# Mutating an antibody Fv against an Orientia tsutsugamushi repeat protein

Target, a tetratricopeptide repeat family protein: MRLGYIQEAIENYDIAIRYRPNYSEAYYNKGFTLAFLGQLQKAIEHFDLAIKYDPNDATAYCNKGYVLSMLKRYSEAIESCNLAIKYNLNCAEAYYRRGIIFEKLGKHQDAIKNYDIAININLILLKIILKKEYH

Starting Fv: VH: DVQLQESGPGLVKPSQSLSLTCSVTGYSLNIFALRNWIRQFPGNKLEWMGYIFANGVKAYNPSLKNRVSITRDTSKNQFFLKLNSVTAEDTARYYCTRWVGDDDYWGQGTLVTVSA VL: DIVMTQSQKFMSTSVGDRVSITCKASQNIKDYLAWYQQKPGQSPKLLIYSASTRNTGVPDRFTGSGSGTDFTLTINNMKSEDLADYFCQQSKTLPPTFGAGTKLELK

Heavy CDR-H1 and CDR-H2 lay against target helices bearing F32, F36 and Y66, while the light chain and CDR-H3 held the target's N-terminal segment, M1 to Y5. Numbering runs sequentially along each chain, not by an antibody scheme.

Nothing here was made or assayed; every structure and outcome was computed. Each variant was built on the incumbent, the best design up to that point, and compared with it.

## 1. Heavy I31→M and light S91→F

With these mutations, predicted affinity fell. In CDR-H1, M31 kept its hold on target Y66 and reached N63. In CDR-L3, however, F91 lacked serine's hydrogen bond to the target R2 backbone, and heavy N55 lost its bond to target N29. Those polar losses may have outweighed the added contact.

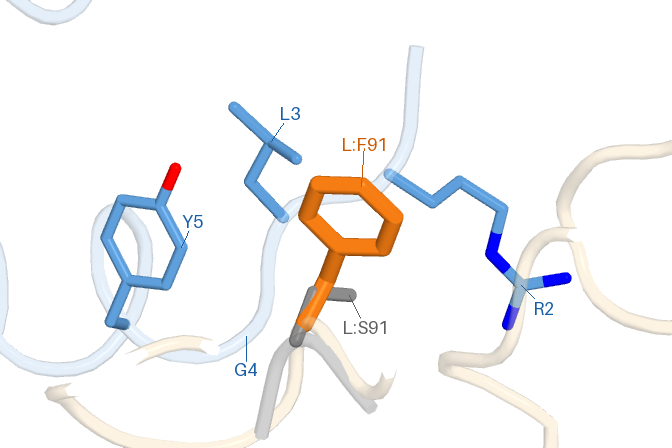
Light S91→F beside target R2, L3, G4 and Y5, with the old side chain gray, the new one orange and target residues blue. These views use one predicted model apiece and draw its polar contacts as dashes; some don't hold up in repeat predictions, and the text doesn't count them.

## 2. Heavy F53→L and D102→Y

This variant was predicted to bind far more weakly than the incumbent, and could not be placed reliably on the target. F53 in CDR-H2 had nestled against target I6, F32 and F36, whereas D102 in CDR-H3 had no stable contact. Losing the ring was a plausible cause, though the new tyrosine could also have interfered.

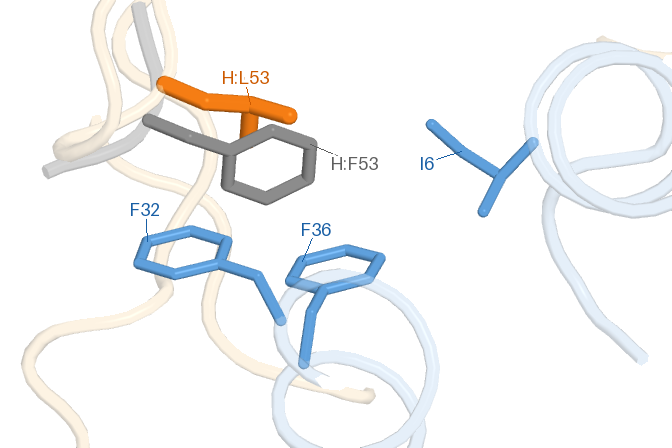
Heavy F53→L near target I6, F32 and F36.

## 3. Heavy N55→R

Relative to the incumbent, N55→R made a better predicted binder. The CDR-H2 asparagine had touched target Y28 and F32 and hydrogen-bonded to N29. Arginine kept Y28 and formed salt bridges with target E25 and D57, so its reach and positive charge apparently suited this acidic patch. The variant became the incumbent.

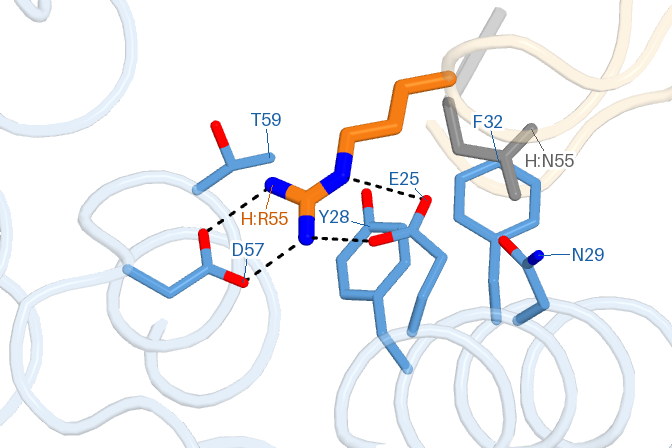
Heavy N55→R among target E25, Y28, N29 and D57.

## 4. Heavy F32→Y and Y51→F

Once these mutations were made, the modelled interaction was severely undermined. Heavy F32 had occupied a largely nonpolar pocket including target F32, A35, F36, Y66 and V67. Tyrosine kept most of that contact and hydrogen-bonded to target N63, while F51 still met target Y5. The contacts did not explain so large a drop, although burying a hydroxyl can be costly.

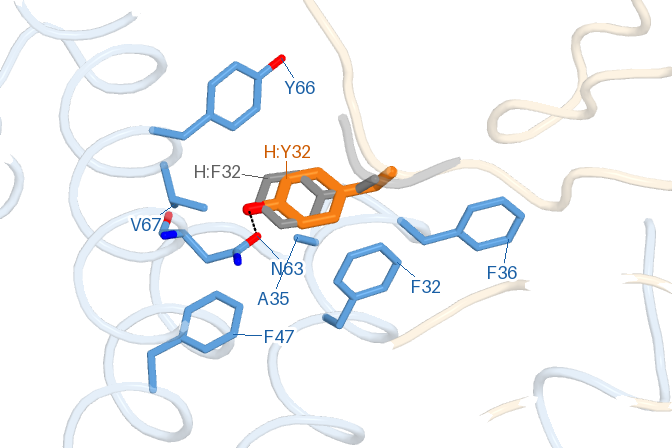
Heavy F32→Y amid target F32, F36, N63 and Y66.

## 5. Heavy F32→L and R55→W

Carrying these mutations, the computed complex appeared far less stable, and its binding mode was uncertain. Leucine replaced the ring in the nonpolar pocket, and tryptophan removed the charge that had paired with target E25 and D57. Either loss could have been responsible.

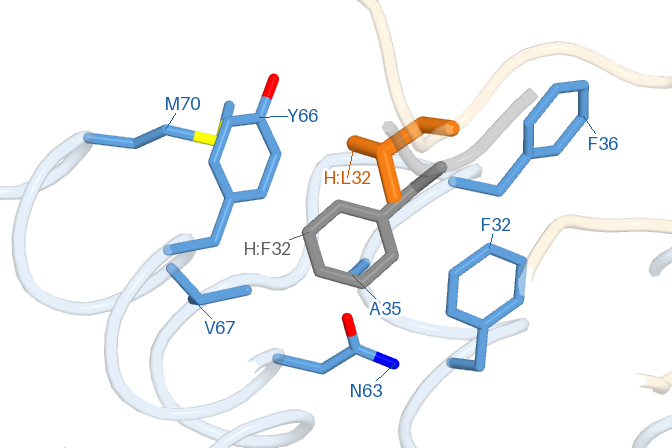
Heavy F32→L with target F32, F36, Y66 and V67.

## 6. Heavy Y51→F and R55→G

With this pair, expected affinity dropped sharply. F51 again preserved contact with target Y5, but G55 only grazed target Y28, N29 and F32 and could form no salt bridges. That suggested arginine mattered, although Y51→F, now part of another steep decline, could not be cleared.

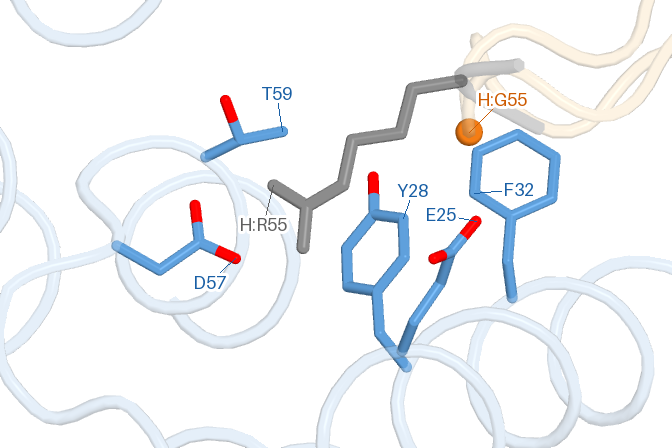
Heavy R55→G near target E25, Y28 and D57.

## 7. Heavy R35→W and W99→Q

This variant was predicted to bind more strongly. Position 35 in CDR-H1 had no lasting target contact before or after, and CDR-H3 position 99 exchanged target L3 for M1. Elsewhere, heavy Y27 met target Y66, heavy S28 met E93, and the heavy N30 backbone bonded to N63, while heavy L29 and F32 gave up some contacts. The benefit may have been indirect, through a resettled CDR-H1. Both mutations were carried forward.

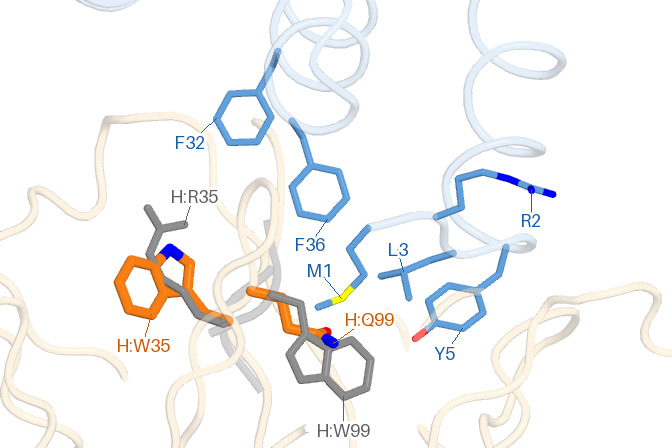
Heavy W99→Q and R35→W, with target M1, R2, L3 and F36.

## 8. Heavy S28→Q and Y51→R

These mutations made a much poorer predicted binder, with no dependable placement on the target. S28 had rested against target E93, and Y51 against Y5 and I6. Putting a charge where a ring had met those largely nonpolar side chains was a likely liability, but it was not tested alone.

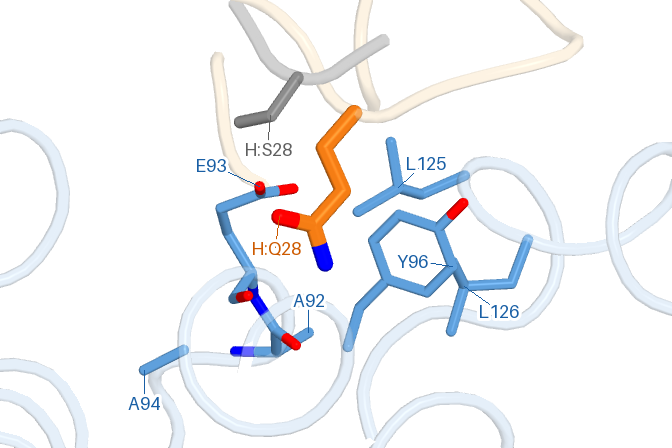
Heavy S28→Q, laid onto the earlier design's pose, near target E93 and L125.

## 9. Heavy N30→M and V100→L

Once both were made, the modelled interaction was strengthened. M30 retained the backbone hydrogen bond to target N63 and added side-chain contact with T59, C62 and C91. In CDR-H3, L100 settled against target F36, which valine had only brushed. Added nonpolar contact at either site probably helped, even though heavy R55 lost its salt bridge to target E25. This variant became the incumbent.

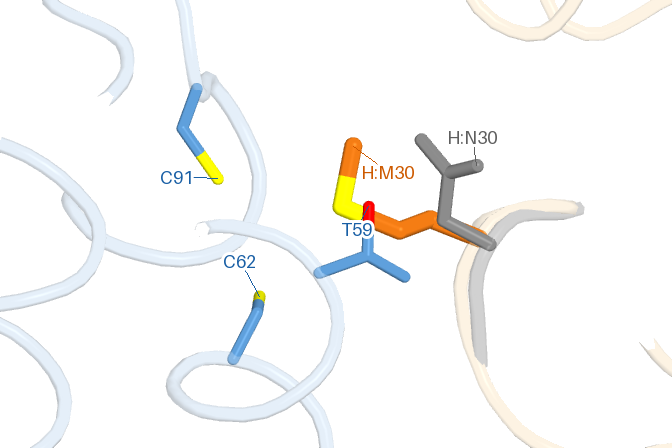
Heavy N30→M beside target T59, C62 and C91.

## 10. Heavy I31→L and L100→P

Carrying these mutations, the computed complex appeared much less stable. I31 had touched target C62, N63, Y66 and E93; leucine kept only Y66. P100 all but left target F36, and heavy M30 lost its backbone bond to target N63. Both sites seemed to fit less snugly, and proline may also have constrained CDR-H3.

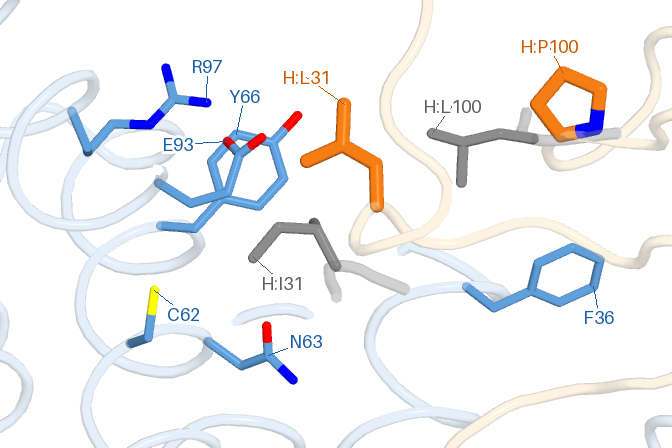
Heavy I31→L and L100→P, with target F36, C62, Y66 and E93.

## 11. Light Y32→F

With Y32→F, predicted affinity stayed about level. The CDR-L1 ring still lay against target R2, L3 and G4, but the hydrogen bond to Q7 disappeared. That bond apparently added little, perhaps because water could replace it. The incumbent kept its tyrosine.

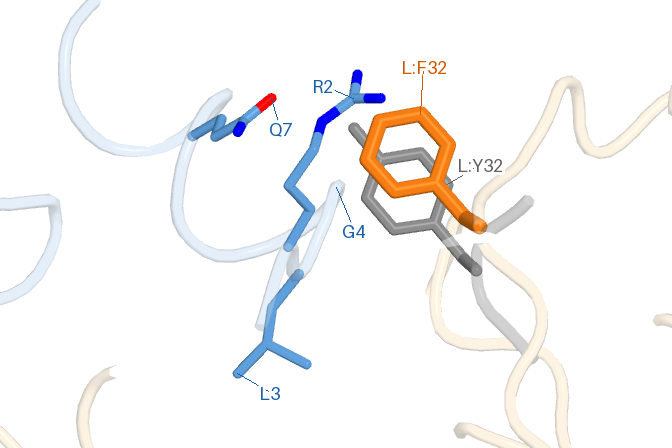
Light Y32→F beside target R2, L3, G4 and Q7.

## 12. Heavy S28→P and I31→V

This variant was predicted to bind more weakly. P28 kept target E93 but lost L125, while the shorter V31 kept target Y66 and E93 but lost C62 and N63. Heavy R55 regained its salt bridge to target E25, which seemingly did not make up for the thinner CDR-H1 contact.

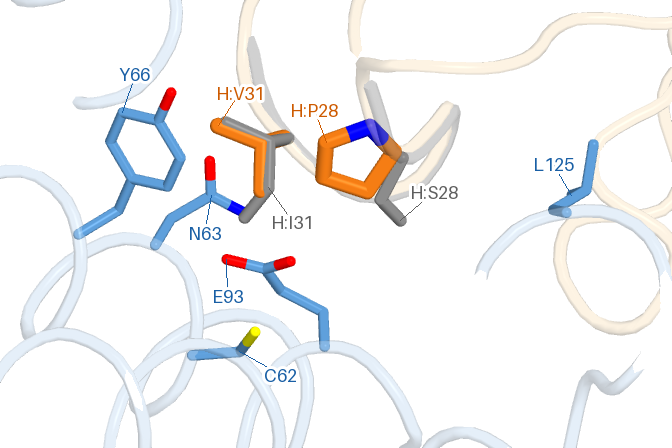
Heavy I31→V and S28→P, with target C62, N63, E93 and L125.

## 13. Heavy G26→Y and D102→I

These mutations made a roughly equivalent predicted binder. Y26 traded glycine's backbone hydrogen bond with target L125 for contact with L126 and K127, possibly an even exchange. Position 102 only skimmed target M1 with either side chain. Neither mutation was kept.

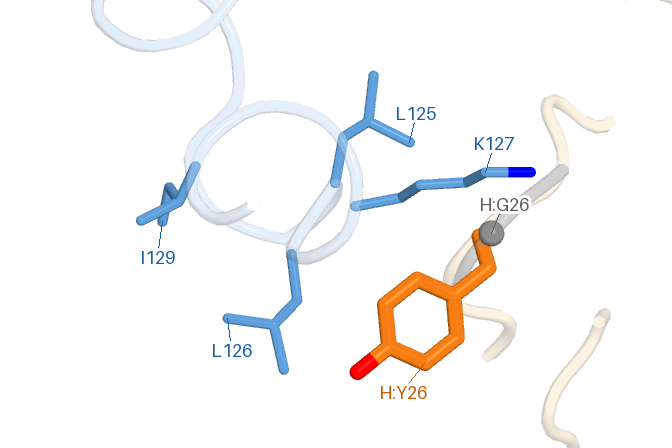
Heavy G26→Y near target L125, L126 and K127.

## 14. Heavy F32→E and L34→M

Once these were made, the modelled interaction was greatly weakened. E32 hydrogen-bonded to target Y28 and still touched target F32, but abandoned A35, F36, Y66 and V67. M34 added target L3 and Y5 to leucine's I6 and F36. The likeliest cost was the vacated nonpolar pocket, a poor home for a carboxylate.

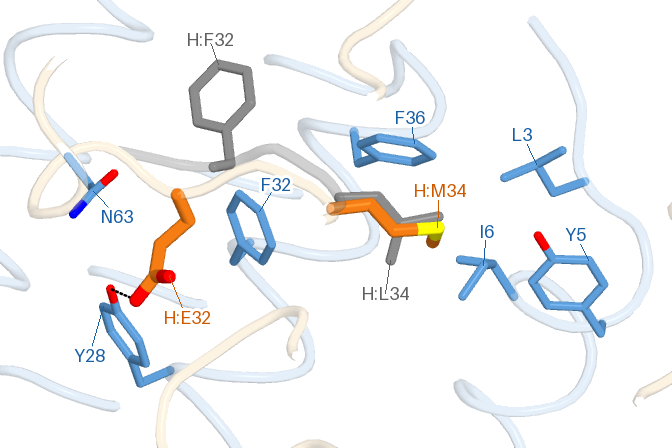
Heavy F32→E and L34→M, with target I6, Y28, F32 and F36.

## 15. Heavy M30→D and R55→N

Carrying this pair, the computed complex appeared far less stable. D30 lost methionine's contacts with target T59, C62, N63 and C91. N55, the original residue, hydrogen-bonded to target N29 but gave up the D57 salt bridge. Both probably hurt, given arginine's earlier advantage and the nonpolar cysteines facing position 30.

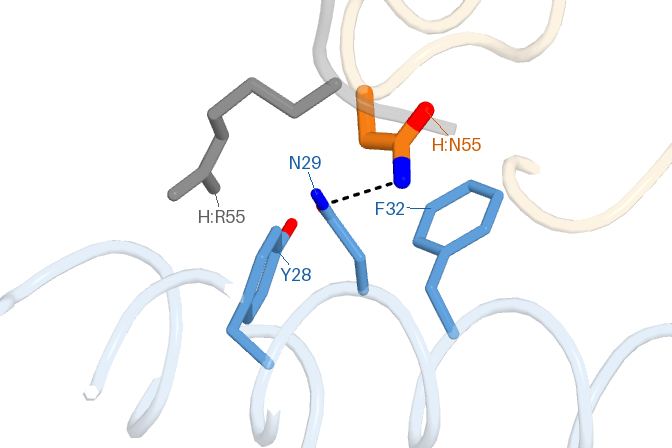
Heavy R55→N, with the old binder laid onto the new pose, near target Y28, N29 and F32.

## 16. Heavy A54→I

With A54→I, expected affinity decreased. In CDR-H2, isoleucine added target Y13 and Y28 to alanine's N29 and F32. Yet heavy R55 lost its backbone bond to target N29, and heavy M30 left target C62. The bulkier side chain may have nudged its neighbors out of position.

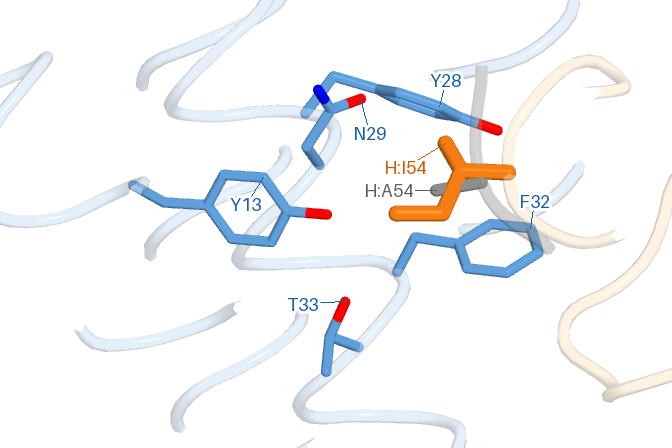
Heavy A54→I among target Y13, Y28, N29 and F32.

## 17. Heavy S28→M and M30→V

This variant was predicted to bind about as strongly as the incumbent. M28 touched target E93 and L125, as serine had. V30 kept target T59 and the backbone bond to N63, and exchanged C62 and C91 for E93. A smaller nonpolar residue thus seemed acceptable at 30, at least alongside M28. Neither mutation was kept.

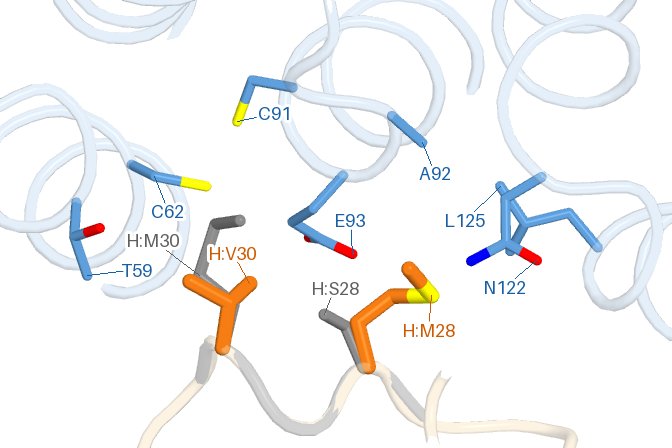
Heavy M30→V and S28→M, with target T59, C62, C91, E93 and L125.

## The resulting design

The best design was variant 9, carrying heavy N30→M, R35→W, N55→R, W99→Q and V100→L. It was predicted to bind far better than the starting Fv, with a confidently modelled interface.

Final Fv: VH: DVQLQESGPGLVKPSQSLSLTCSVTGYSLMIFALWNWIRQFPGNKLEWMGYIFARGVKAYNPSLKNRVSITRDTSKNQFFLKLNSVTAEDTARYYCTRQLGDDDYWGQGTLVTVSA VL: DIVMTQSQKFMSTSVGDRVSITCKASQNIKDYLAWYQQKPGQSPKLLIYSASTRNTGVPDRFTGSGSGTDFTLTINNMKSEDLADYFCQQSKTLPPTFGAGTKLELK

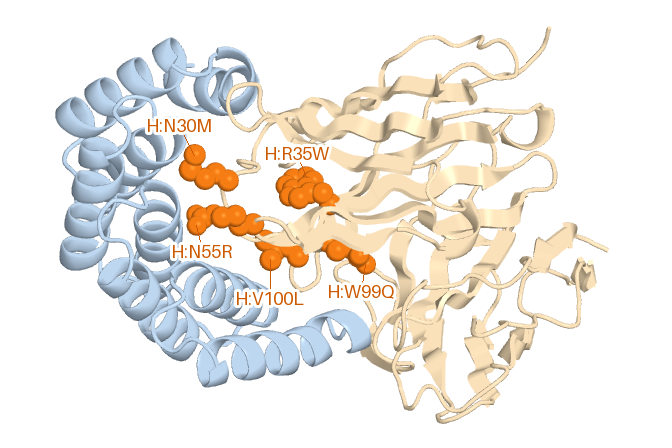
The whole final complex, with the target pale blue, the binder pale orange and side chains differing from the start as orange spheres.

## What this target wants

The predictions favored a nonpolar core around target F32, F36 and Y66, supplied by heavy I31, F32, F53 and L100, with a nonpolar side chain at heavy 30 near target T59. Heavy R55, facing target D57 and E25, was the only gain isolated to a single mutation. Heavy W35 and Q99 were favored as a pair, for less obvious reasons.

At the target's N-terminal segment, the predictions supported keeping heavy Y51 against Y5 and I6, light S91 bonded to the backbone, and a ring at light 32, with or without its hydroxyl.

They argued against extra bulk at heavy 54, an acid at heavy 30 or 32, and loss of the charge at heavy 55. Every variant replacing heavy I31, F32, Y51 or F53 also fared worse, even with conservative substitutions, though each carried a second mutation that could share the blame.